# Mutations in an antibody Fv modelled against an AlpA family phage regulatory protein

The starting design is an antibody Fv that sits against a helix and a nearby loop of an AlpA family phage regulatory protein from Alphaproteobacteria.

Starting design: VH: QVQLVQSGAEVKKPGSSVKVSCKASGYTFTSNVYSWVRQAPGQGLEYLGYIDAYDGETNYNEKFKGRVTITADKSTSTAYMELSSLRSEDTAVYYCARTRAYYFYGKGLQVWGQGTMVTVSS VL: DVVMTQSPLSLPVTLGQPASISCRSSQSVQNYNGNFYVNWFQQRPGQSPRRLIYKASKRASGVPDRFSGSGSGTDFTLKISRVEAEDVGVYYCMQNRYALITFGQGTKLEIK

Target: MKDVIRFVSKKGLKEFVPYSPQHIDRLEKAGRFPKRVKLGPGRVAWVLSEIEDWIQGIVAKRDAKTAS

Here is the predicted structure of the unmutated complex.
């Protein structure tokens, strides 16, 4: 069975990260957040697995500090 | 097109220091994490540590604590690794490698420099 | 530290035959969403390492489909379905689940 790619809307990002839409926009422009996918005119989303990888990077940085 | 170009080979005496540069092109420098990996002749890969070019945060392999310093210069898009108190067993090829910051723990070391041979001999 | 242990360390193979390299991690390299943060690298003689596989099973861009990765728990495998002459080199597994990246010892693939 093939992996299913799942999308998260901009509104849905709040379930994963406590950032304002404006902050998400700034991070993305800086290359510090996964890039959006255009689904159509005025429709954008993010790949869920990329959001999860990004979150894991945050947690791993915290854990590296406490483990050292 | 993402490229990492490293400084040239060096011959050093025991007790001295070496500073290897890694110039990045093709992407915004501050959106990346730069790692350093070495390989002694005929041996495997050994991770030295990284720097996040955005905020300068570093993390070092404990084996090299106190001898390794990793820095980044945003104005020249260049990462550096300095190894002090050199010994003959530090003879190795030193590689820089980078990952986009948001993929750091997802995709690993995507782009590698060509390597810099550092020879430590008397 | 997470120790990555490869076997075999030397792998002579006849051209056109399959090859399989094992890698075991000393502790979990899985995150909460089920992904395994294991990578495989190829280093041809005289060259920089090249990423083949990431997240245990995903092929990097430009890597031929004869290369595949798999694994579960702490056991991971790189397979080459049909070895070609250009595949000679040393293969490394690596974990990046934790900030201190660690590599396996390497497996030297050579043609009989």
């Amino acid at each position: 069975m093939k992996d299913v790619i799942r999308f998260v809307s901009k509104k849905g990002l709040k379930e994963f990260v406590p950032y304002s839409p404006q902050h998400i926009d700034r991070l993305e422009k800086a290359g510090r957040f996964p890039k959006r996918v255009k689904l159509g005119p005025g429709r954008v989303a993010w790949v869920l697995s990329e959001i999860e990888d990004w979150i894991q990077g945050i947690v791993a940085k915290r854990d590296a500090k406490t483990a050292s | 097109q993402v490229q990492l170009v490293q400084s040239g080979a060096e011959v050093k005496k025991p007790g001295s220091s070496v500073k290897v540069s890694c110039k990045a092109s093709g992407y915004t420098f501050t959106s990346n994490v730069y790692s350093w990996v070495r390989q002694a002749p005929g041996q495997g890969l050994e991770y030295l540590g990284y720097i996040d070019a955005y905020d300068g945060e570093t993390n070092y392999n404990e084996k090299f604590k106190g001898r390794v310093t990793i820095t980044a210069d945003k104005s020249t898009s260049t990462a550096y690794m300095e190894l002090s108190s050199l010994r003959s067993e530090d003879t190795a090829v030193y590689y820089c490698a980078r990952t986009r910051a948001y993929y750091f723990y997802g995709k690993g070391l995507q782009v590698w420099g060509q390597g810099t041979m550092v020879t430590v001999s008397s | 530290d997470v120790v990555m242990t490869q076997s075999p360390l030397s792998l002579p193979v006849t051209l056109g035959q399959p090859a399989s390299i094992s890698c075991r991690s000393s502790q979990s390299v899985q995150n909460y969403n089920g992904n395994f943060y294991v990578n495989w690298f190829q280093q041809r003689p005289g060259q920089s390492p090249r990423r083949l596989i990431y997240k245990a099973s995903k092929r990097a861009s430009g890597v031929p489909d004869r290369f595949s990765g798999s694994g579960s728990g702490t056991d991971f495998t790189l397979k080459i379905s049909r070895v070609e002459a250009e595949d000679v080199g040393v293969y490394y597994c690596m974990q990046n689940r934790y900030a201190l990246i660690t590599f396996g010892q390497g497996t030297k693939l050579e043609i009989k």

Numbering is sequential along each chain. At the target loop, heavy Asp52 forms a salt bridge with Arg32, heavy Tyr54 lies against that arginine, and heavy Tyr102 nestles among Phe33, Pro34 and the helix residue Trp54. Along the target helix, heavy Tyr103 meets Glu50, heavy Tyr105 covers Gly57 and Ala60, and the light chain reaches Glu52, Asp53 and Gln56.

All structures and binding effects here are computed and remain to be confirmed by experiment. Each step is compared with the baseline, the best design so far.

## Step 1: heavy glycine 106 to valine, light asparagine 31 to serine, light tyrosine 37 to leucine

These mutations are predicted to be helpful and form the new baseline. In CDR-H3, heavy Val106 rests against target Gln56, where glycine had no side chain to offer. Both CDR-L1 positions loosen their contact with Gln56, and light Leu37 cannot keep the tyrosine's hydrogen bond to target Asp53. The pose also shifts, with heavy Glu57 replacing heavy Asp52 as the partner of target Lys61, so no single change can be credited.

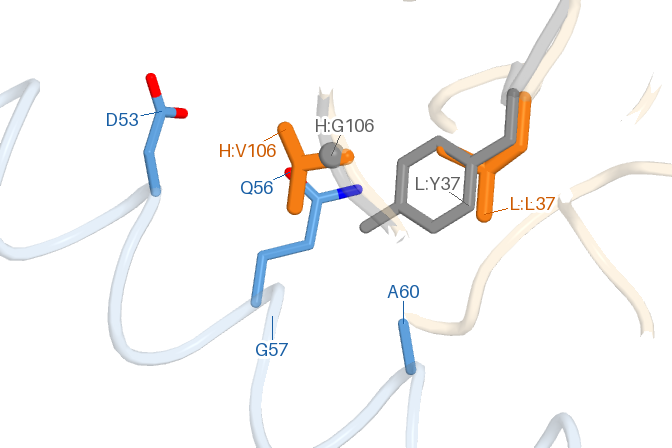
Heavy glycine 106 to valine and light tyrosine 37 to leucine (old gray, overlaid on the new pose; new orange), with target Asp53, Gln56, Gly57 and Ala60 in blue. Each close-up shows one of several predicted models, with close polar atoms joined by dashes; the discussion ignores those that don't recur across predictions.

## Step 2: heavy aspartate 52 to leucine, light serine 31 to asparagine, light asparagine 33 to glycine

This combination is predicted to be very harmful and is dropped. The variant cannot be placed reliably, so its contacts are unknown. Leucine cannot form the salt bridge from heavy Asp52 to target Arg32, and glycine lacks the amide of light Asn33, which hydrogen-bonds to target Gln56. Either loss could contribute.

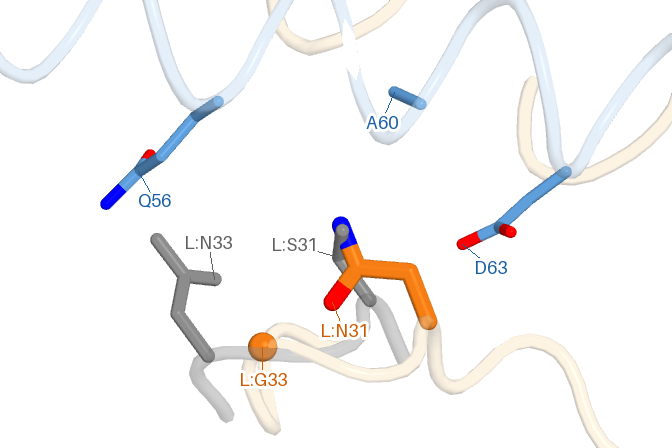
Light serine 31 to asparagine and asparagine 33 to glycine, with target Gln56, Ala60 and Asp63.

## Step 3: heavy serine 31 to tryptophan, heavy tyrosine 102 to leucine, light arginine 97 to lysine

The predicted effect is harmful, and the baseline stands. Heavy Trp31 keeps the contact with target Gly31 and adds a hydrogen bond to the Ala30 backbone, while heavy Leu102 still lies against target Phe33 and Trp54. Light Lys97 loses the arginine's hydrogen bond to the target Asp63 backbone. That loss, or the missing aromatic ring, may outweigh the additions.

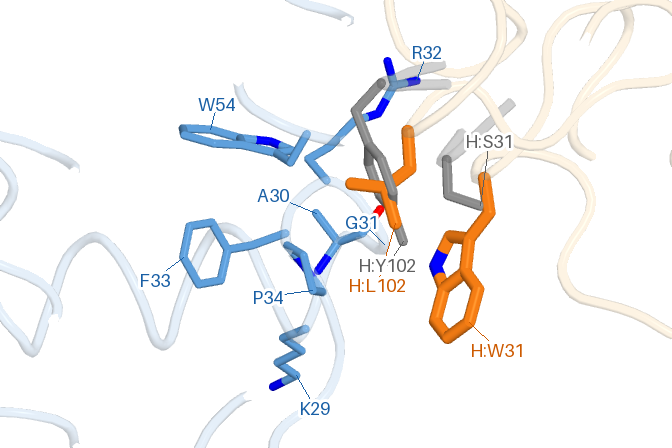
Heavy tyrosine 102 to leucine and serine 31 to tryptophan, with target Lys29 through Pro34 and Trp54.

## Step 4: heavy tyrosine 105 to glutamine

Glutamine at this CDR-H3 position is predicted to be harmful and is not kept. The tyrosine spans target Ala60, Lys61 and Ala64, whereas glutamine covers only Ala60, and light Ala99 loses its backbone hydrogen bond with target Ala64. A broad ring probably suits this alanine-rich helix face better than a flexible amide.

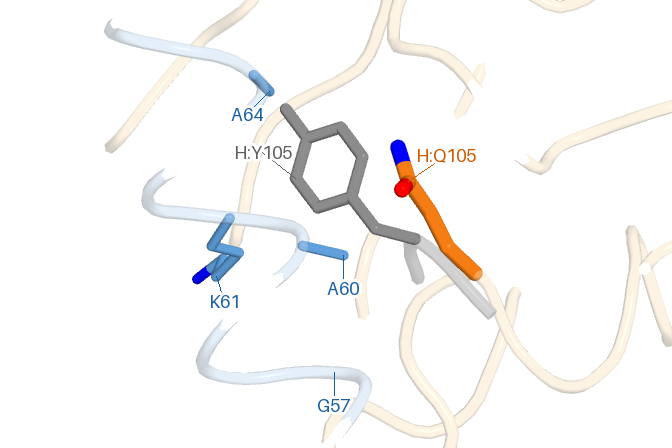
Heavy tyrosine 105 to glutamine, with target Gly57, Ala60, Lys61 and Ala64.

## Step 5: heavy tyrosine 105 to serine, heavy lysine 107 to histidine

The pair is predicted to be harmless but brings no clear gain, so the baseline stays. In a shifted pose, heavy Ser105 hydrogen-bonds to the backbone of target Asp53 and Gly57 and touches Gln56, which may offset the lost ring. Heavy His107 gives up the lysine's faint contact with target Asp53.

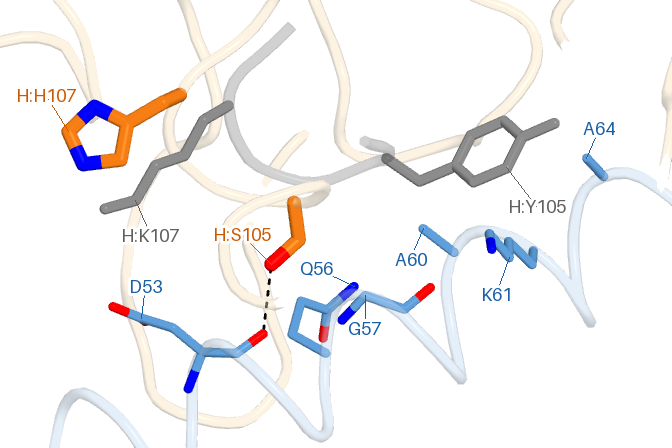
Heavy tyrosine 105 to serine and lysine 107 to histidine, with target Asp53, Gln56, Gly57 and Ala60.

## Step 6: heavy arginine 100 to leucine

This CDR-H3 mutation is predicted to be helpful and is carried forward. The arginine holds a positive charge near target Lys35, while leucine makes no lasting target contact, so relief of repulsion is a likely explanation. Heavy Tyr103 also gains a hydrogen bond to the target Glu50 backbone.

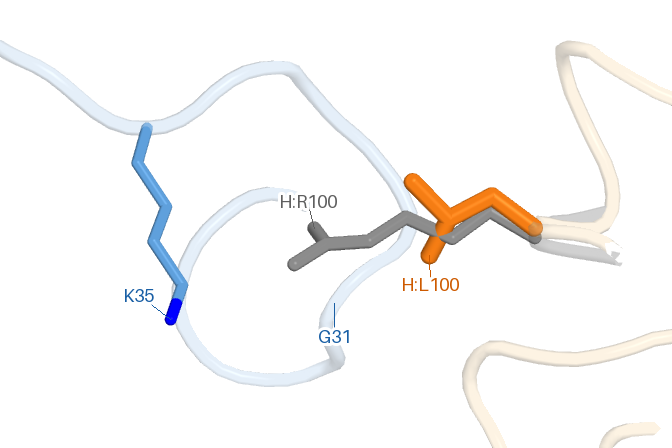
Heavy arginine 100 to leucine, with target Gly31 and Lys35.

## Step 7: heavy tyrosine 105 to glutamine, light glutamine 27 to tyrosine

Together these are predicted to be very harmful, and neither is retained. Heavy Gln105 touches target Gln56 and Ala60 but no longer covers Lys61 or Ala64. As the pose shifts, heavy Tyr103 loses its contacts with target Glu50 and Asp53, and heavy Val106 leaves Gln56. Neither residue at light position 27 engages the target steadily.

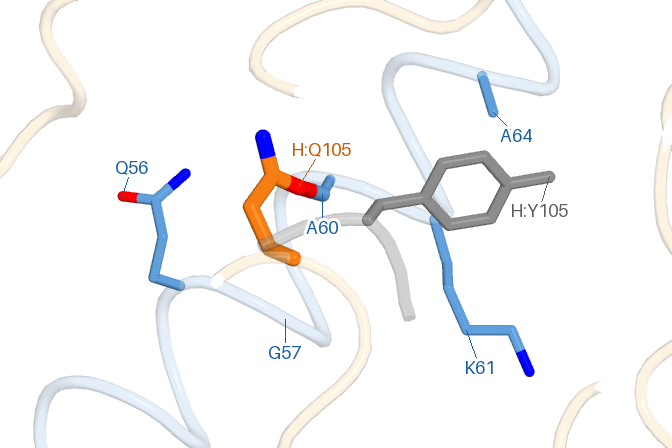
Heavy tyrosine 105 to glutamine, with target Gln56, Ala60, Lys61 and Ala64.

## Step 8: heavy tyrosine 54 to tryptophan, heavy glutamate 57 to threonine, light arginine 97 to asparagine

The set is predicted to be harmful and is discarded. In CDR-H2, heavy Trp54 extends the packing from target Arg32 to Ala30, but neutral heavy Thr57 loses the salt bridge to target Lys61. Light Asn97 drops glancing contacts with target Asp63 and Ala64. The larger ring may not repay the lost charge pair.

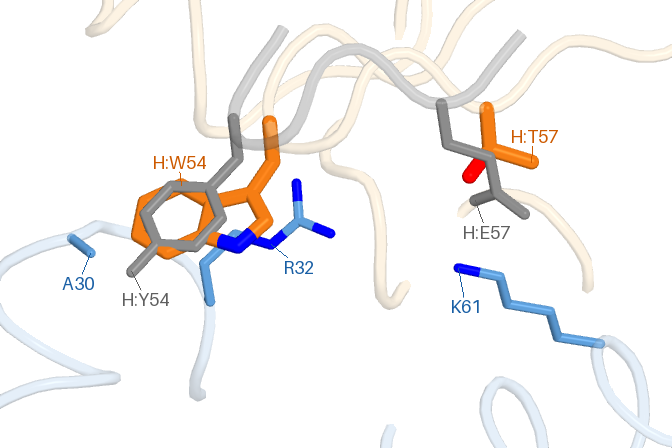
Heavy tyrosine 54 to tryptophan and glutamate 57 to threonine, with target Ala30, Arg32 and Lys61.

## Step 9: light asparagine 33 to threonine, light arginine 97 to lysine

A harmful effect is predicted, leaving the baseline unchanged. Light Thr33 only grazes target Gln56, where asparagine packs and hydrogen-bonds, and light Tyr32 also loses its packing there. Light Lys97, like the arginine, merely brushes the helix. A poorer fit around Gln56 is a plausible cause.

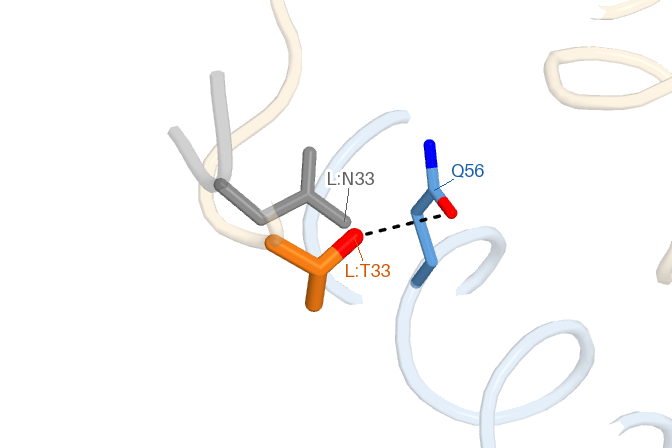
Light asparagine 33 to threonine, with target Gln56.

## Step 10: heavy serine 31 to asparagine, heavy tyrosine 102 to glutamine, light tyrosine 98 to methionine

These mutations are predicted to be strongly harmful and are set aside. Heavy Gln102 keeps target Trp54 but loses Arg32, Phe33 and Pro34, and heavy Thr30 loses its backbone hydrogen bond to Arg32. Heavy Asn31 still touches target Gly31, while light Met98 loses only a faint contact with Ala64. Suspicion therefore falls on placing a polar amide in a largely hydrophobic patch.

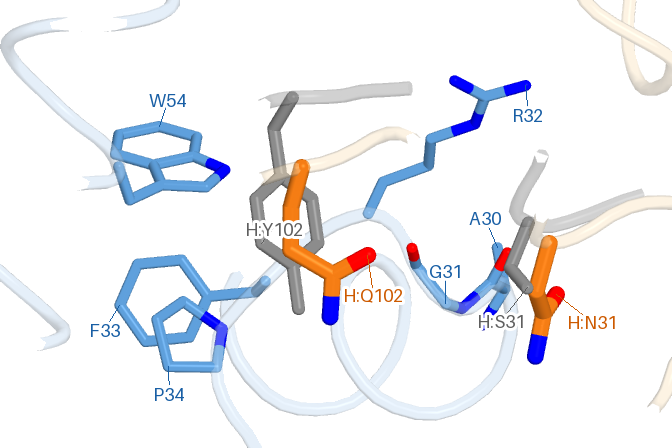
Heavy tyrosine 102 to glutamine and serine 31 to asparagine, with target Ala30 through Pro34 and Trp54.

## Step 11: heavy glutamate 57 to aspartate

Shortening this acidic side chain is predicted to be harmful, so the baseline holds. Aspartate keeps the salt bridge to target Lys61 and also pairs with Lys65, but heavy Tyr103 loses its hydrogen bond to the target Glu50 backbone. That distant loss may outweigh the local gain.

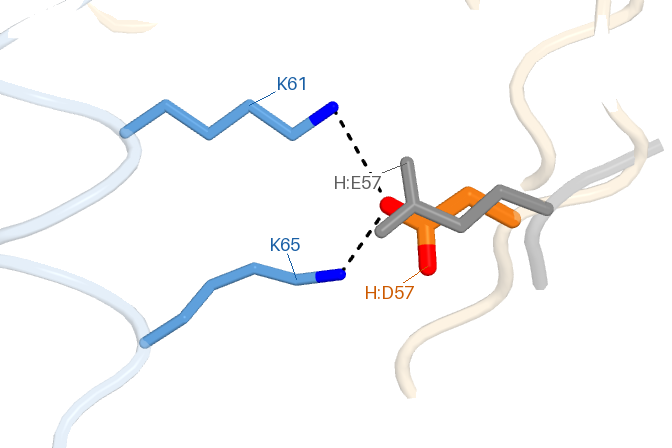
Heavy glutamate 57 to aspartate, with target Lys61 and Lys65.

## Step 12: heavy glutamate 57 to aspartate, light asparagine 96 to threonine

This pair is predicted to be helpful and joins the baseline. Heavy Asp57 again bridges target Lys61 and Lys65, but now the heavy Tyr103 hydrogen bond survives and heavy Lys107 gains a salt bridge to target Asp53. Comparison with step 11 shows that light Thr96 makes the difference in this background. It only skims target Ala64, where asparagine had no stable contact, so it may act by adjusting the neighbouring loops.

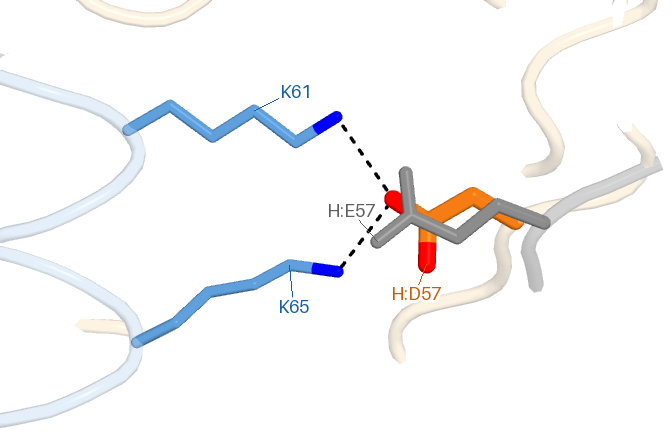
Heavy glutamate 57 to aspartate, beside target Lys61 and Lys65.

## Step 13: heavy valine 33 to isoleucine

This small enlargement in CDR-H1 is predicted to be harmful and is not adopted. Neither residue touches the target consistently, and the contacts do not explain the result.

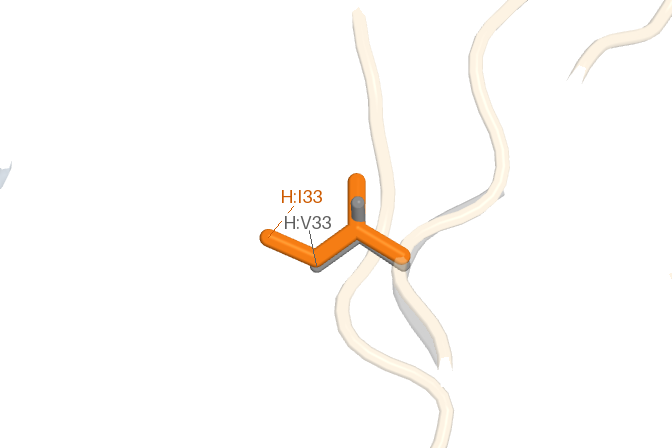
Heavy valine 33 to isoleucine, with no target residue near enough to draw.

## Step 14: heavy phenylalanine 104 to serine, light glutamine 30 to leucine

The combination is predicted to be very harmful and is dropped. Neither position has a stable target contact before or after. Yet heavy Tyr103 loses its contacts with target Glu50 and Asp53, and heavy Tyr105 leaves Ala64, even as CDR-H2 gains salt bridges to target Lys61. Heavy Phe104 may brace the tyrosines on either side of it.

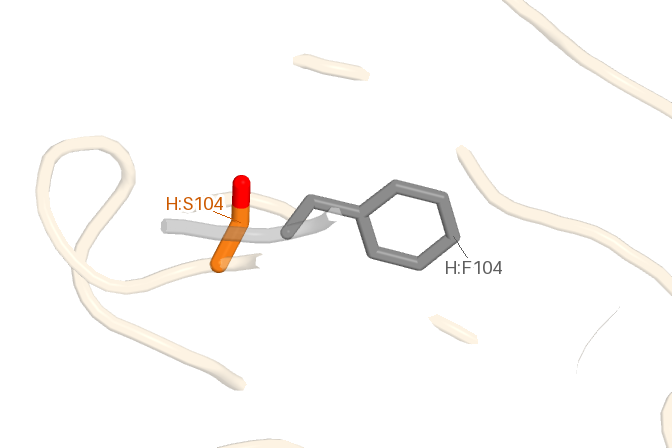
Heavy phenylalanine 104 to serine, with no target residue near enough to draw.

## Step 15: heavy phenylalanine 104 to serine, heavy lysine 107 to glutamine, light isoleucine 101 to tyrosine

A strongly harmful effect is predicted, and the baseline remains. Heavy Gln107 trades the salt bridge with target Asp53 for a hydrogen bond, heavy Ser104 just reaches target Gly57, and light position 101 stays off the interface. Heavy Tyr103 again loses its hydrogen bond to target Glu50, consistent with a supporting role for the phenylalanine, though that mutation is not isolated.

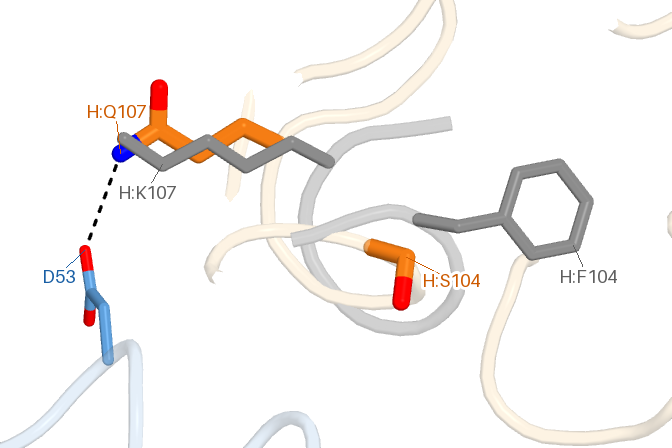
Heavy lysine 107 to glutamine and phenylalanine 104 to serine, with target Asp53.

## Step 16: heavy valine 33 to isoleucine, heavy lysine 107 to glutamine

These two are predicted to be harmful and are not kept. Heavy Gln107 again replaces the salt bridge to target Asp53 with a hydrogen bond, and heavy Ile33 has no lasting target contact. Because isoleucine alone is already unfavorable, the cost of removing the charge is unclear.

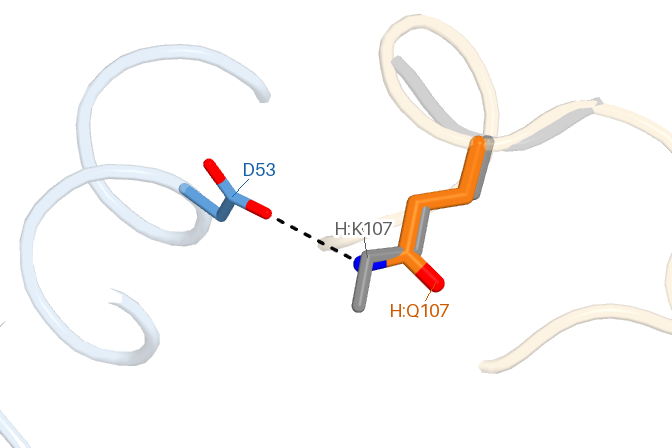
Heavy lysine 107 to glutamine, with target Asp53.

## Step 17: heavy aspartate 57 to glutamate, heavy valine 106 to proline

This pairing is predicted to be very harmful and is discarded. Heavy Glu57 retains the salt bridges to target Lys61 and Lys65, and heavy Pro106 keeps target Gln56 while adding Gly57. The contacts offer no explanation, although proline's constrained backbone could strain CDR-H3.

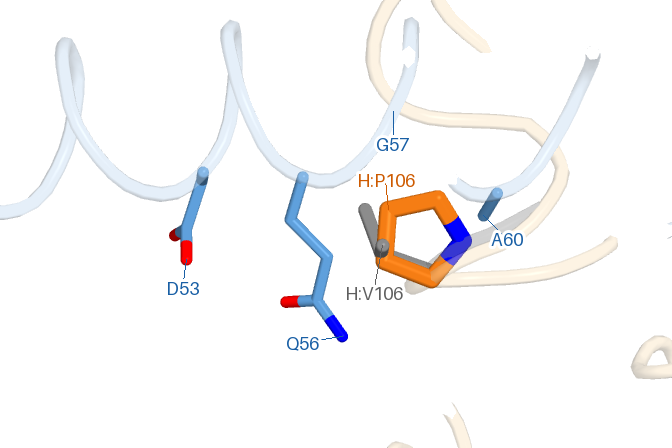
Heavy valine 106 to proline, with target Asp53, Gln56, Gly57 and Ala60.

## The final design and what the target favors

The best design is the baseline from step 12, carrying heavy Asp57, Leu100 and Val106 with light Ser31, Leu37 and Thr96. It is predicted to be far better than the start, and its interface is modelled with confidence.

Final design: VH: QVQLVQSGAEVKKPGSSVKVSCKASGYTFTSNVYSWVRQAPGQGLEYLGYIDAYDGDTNYNEKFKGRVTITADKSTSTAYMELSSLRSEDTAVYYCARTLAYYFYVKGLQVWGQGTMVTVSS VL: DVVMTQSPLSLPVTLGQPASISCRSSQSVQSYNGNFLVNWFQQRPGQSPRRLIYKASKRASGVPDRFSGSGSGTDFTLKISRVEAEDVGVYYCMQTRYALITFGQGTKLEIK

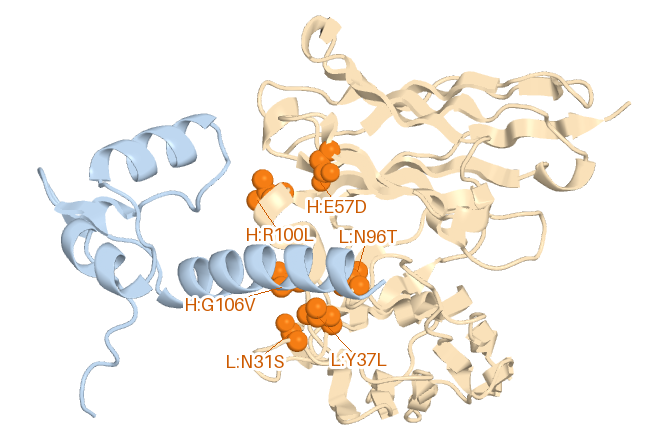
The final complex, with the target pale blue, the binder pale orange and side chains that differ from the start as orange spheres.

The predictions favor an aromatic CDR-H3 at the center of the interface. Heavy Tyr102 covers target Arg32, Phe33, Pro34 and Trp54, heavy Tyr103 hydrogen-bonds to the target Glu50 backbone, and heavy Tyr105 lies across target Ala60, Lys61 and Ala64. Serine at heavy position 105 is tolerated in a shifted pose alongside heavy His107.

Around this center they favor complementary charges: acidic heavy Asp52 for target Arg32, heavy Asp57 (when accompanied by light Thr96) for target Lys61 and Lys65, and basic heavy Lys107 and light Lys55 for target Asp53. Target Gln56 is enclosed by the hydrogen-bonding amides of light Asn33 and Asn35, with packing from light Tyr32 and heavy Val106.

Single mutations argue against arginine at heavy position 100, near target Lys35, as well as glutamine at heavy 105 and isoleucine at heavy 33. Less certainly, combined mutations argue against glutamine at heavy 102, serine at heavy 104, proline at heavy 106, and replacing heavy Asp52 or light Asn33. Added contacts alone do not ensure better predicted binding, and residues with no direct hold on the target can still matter.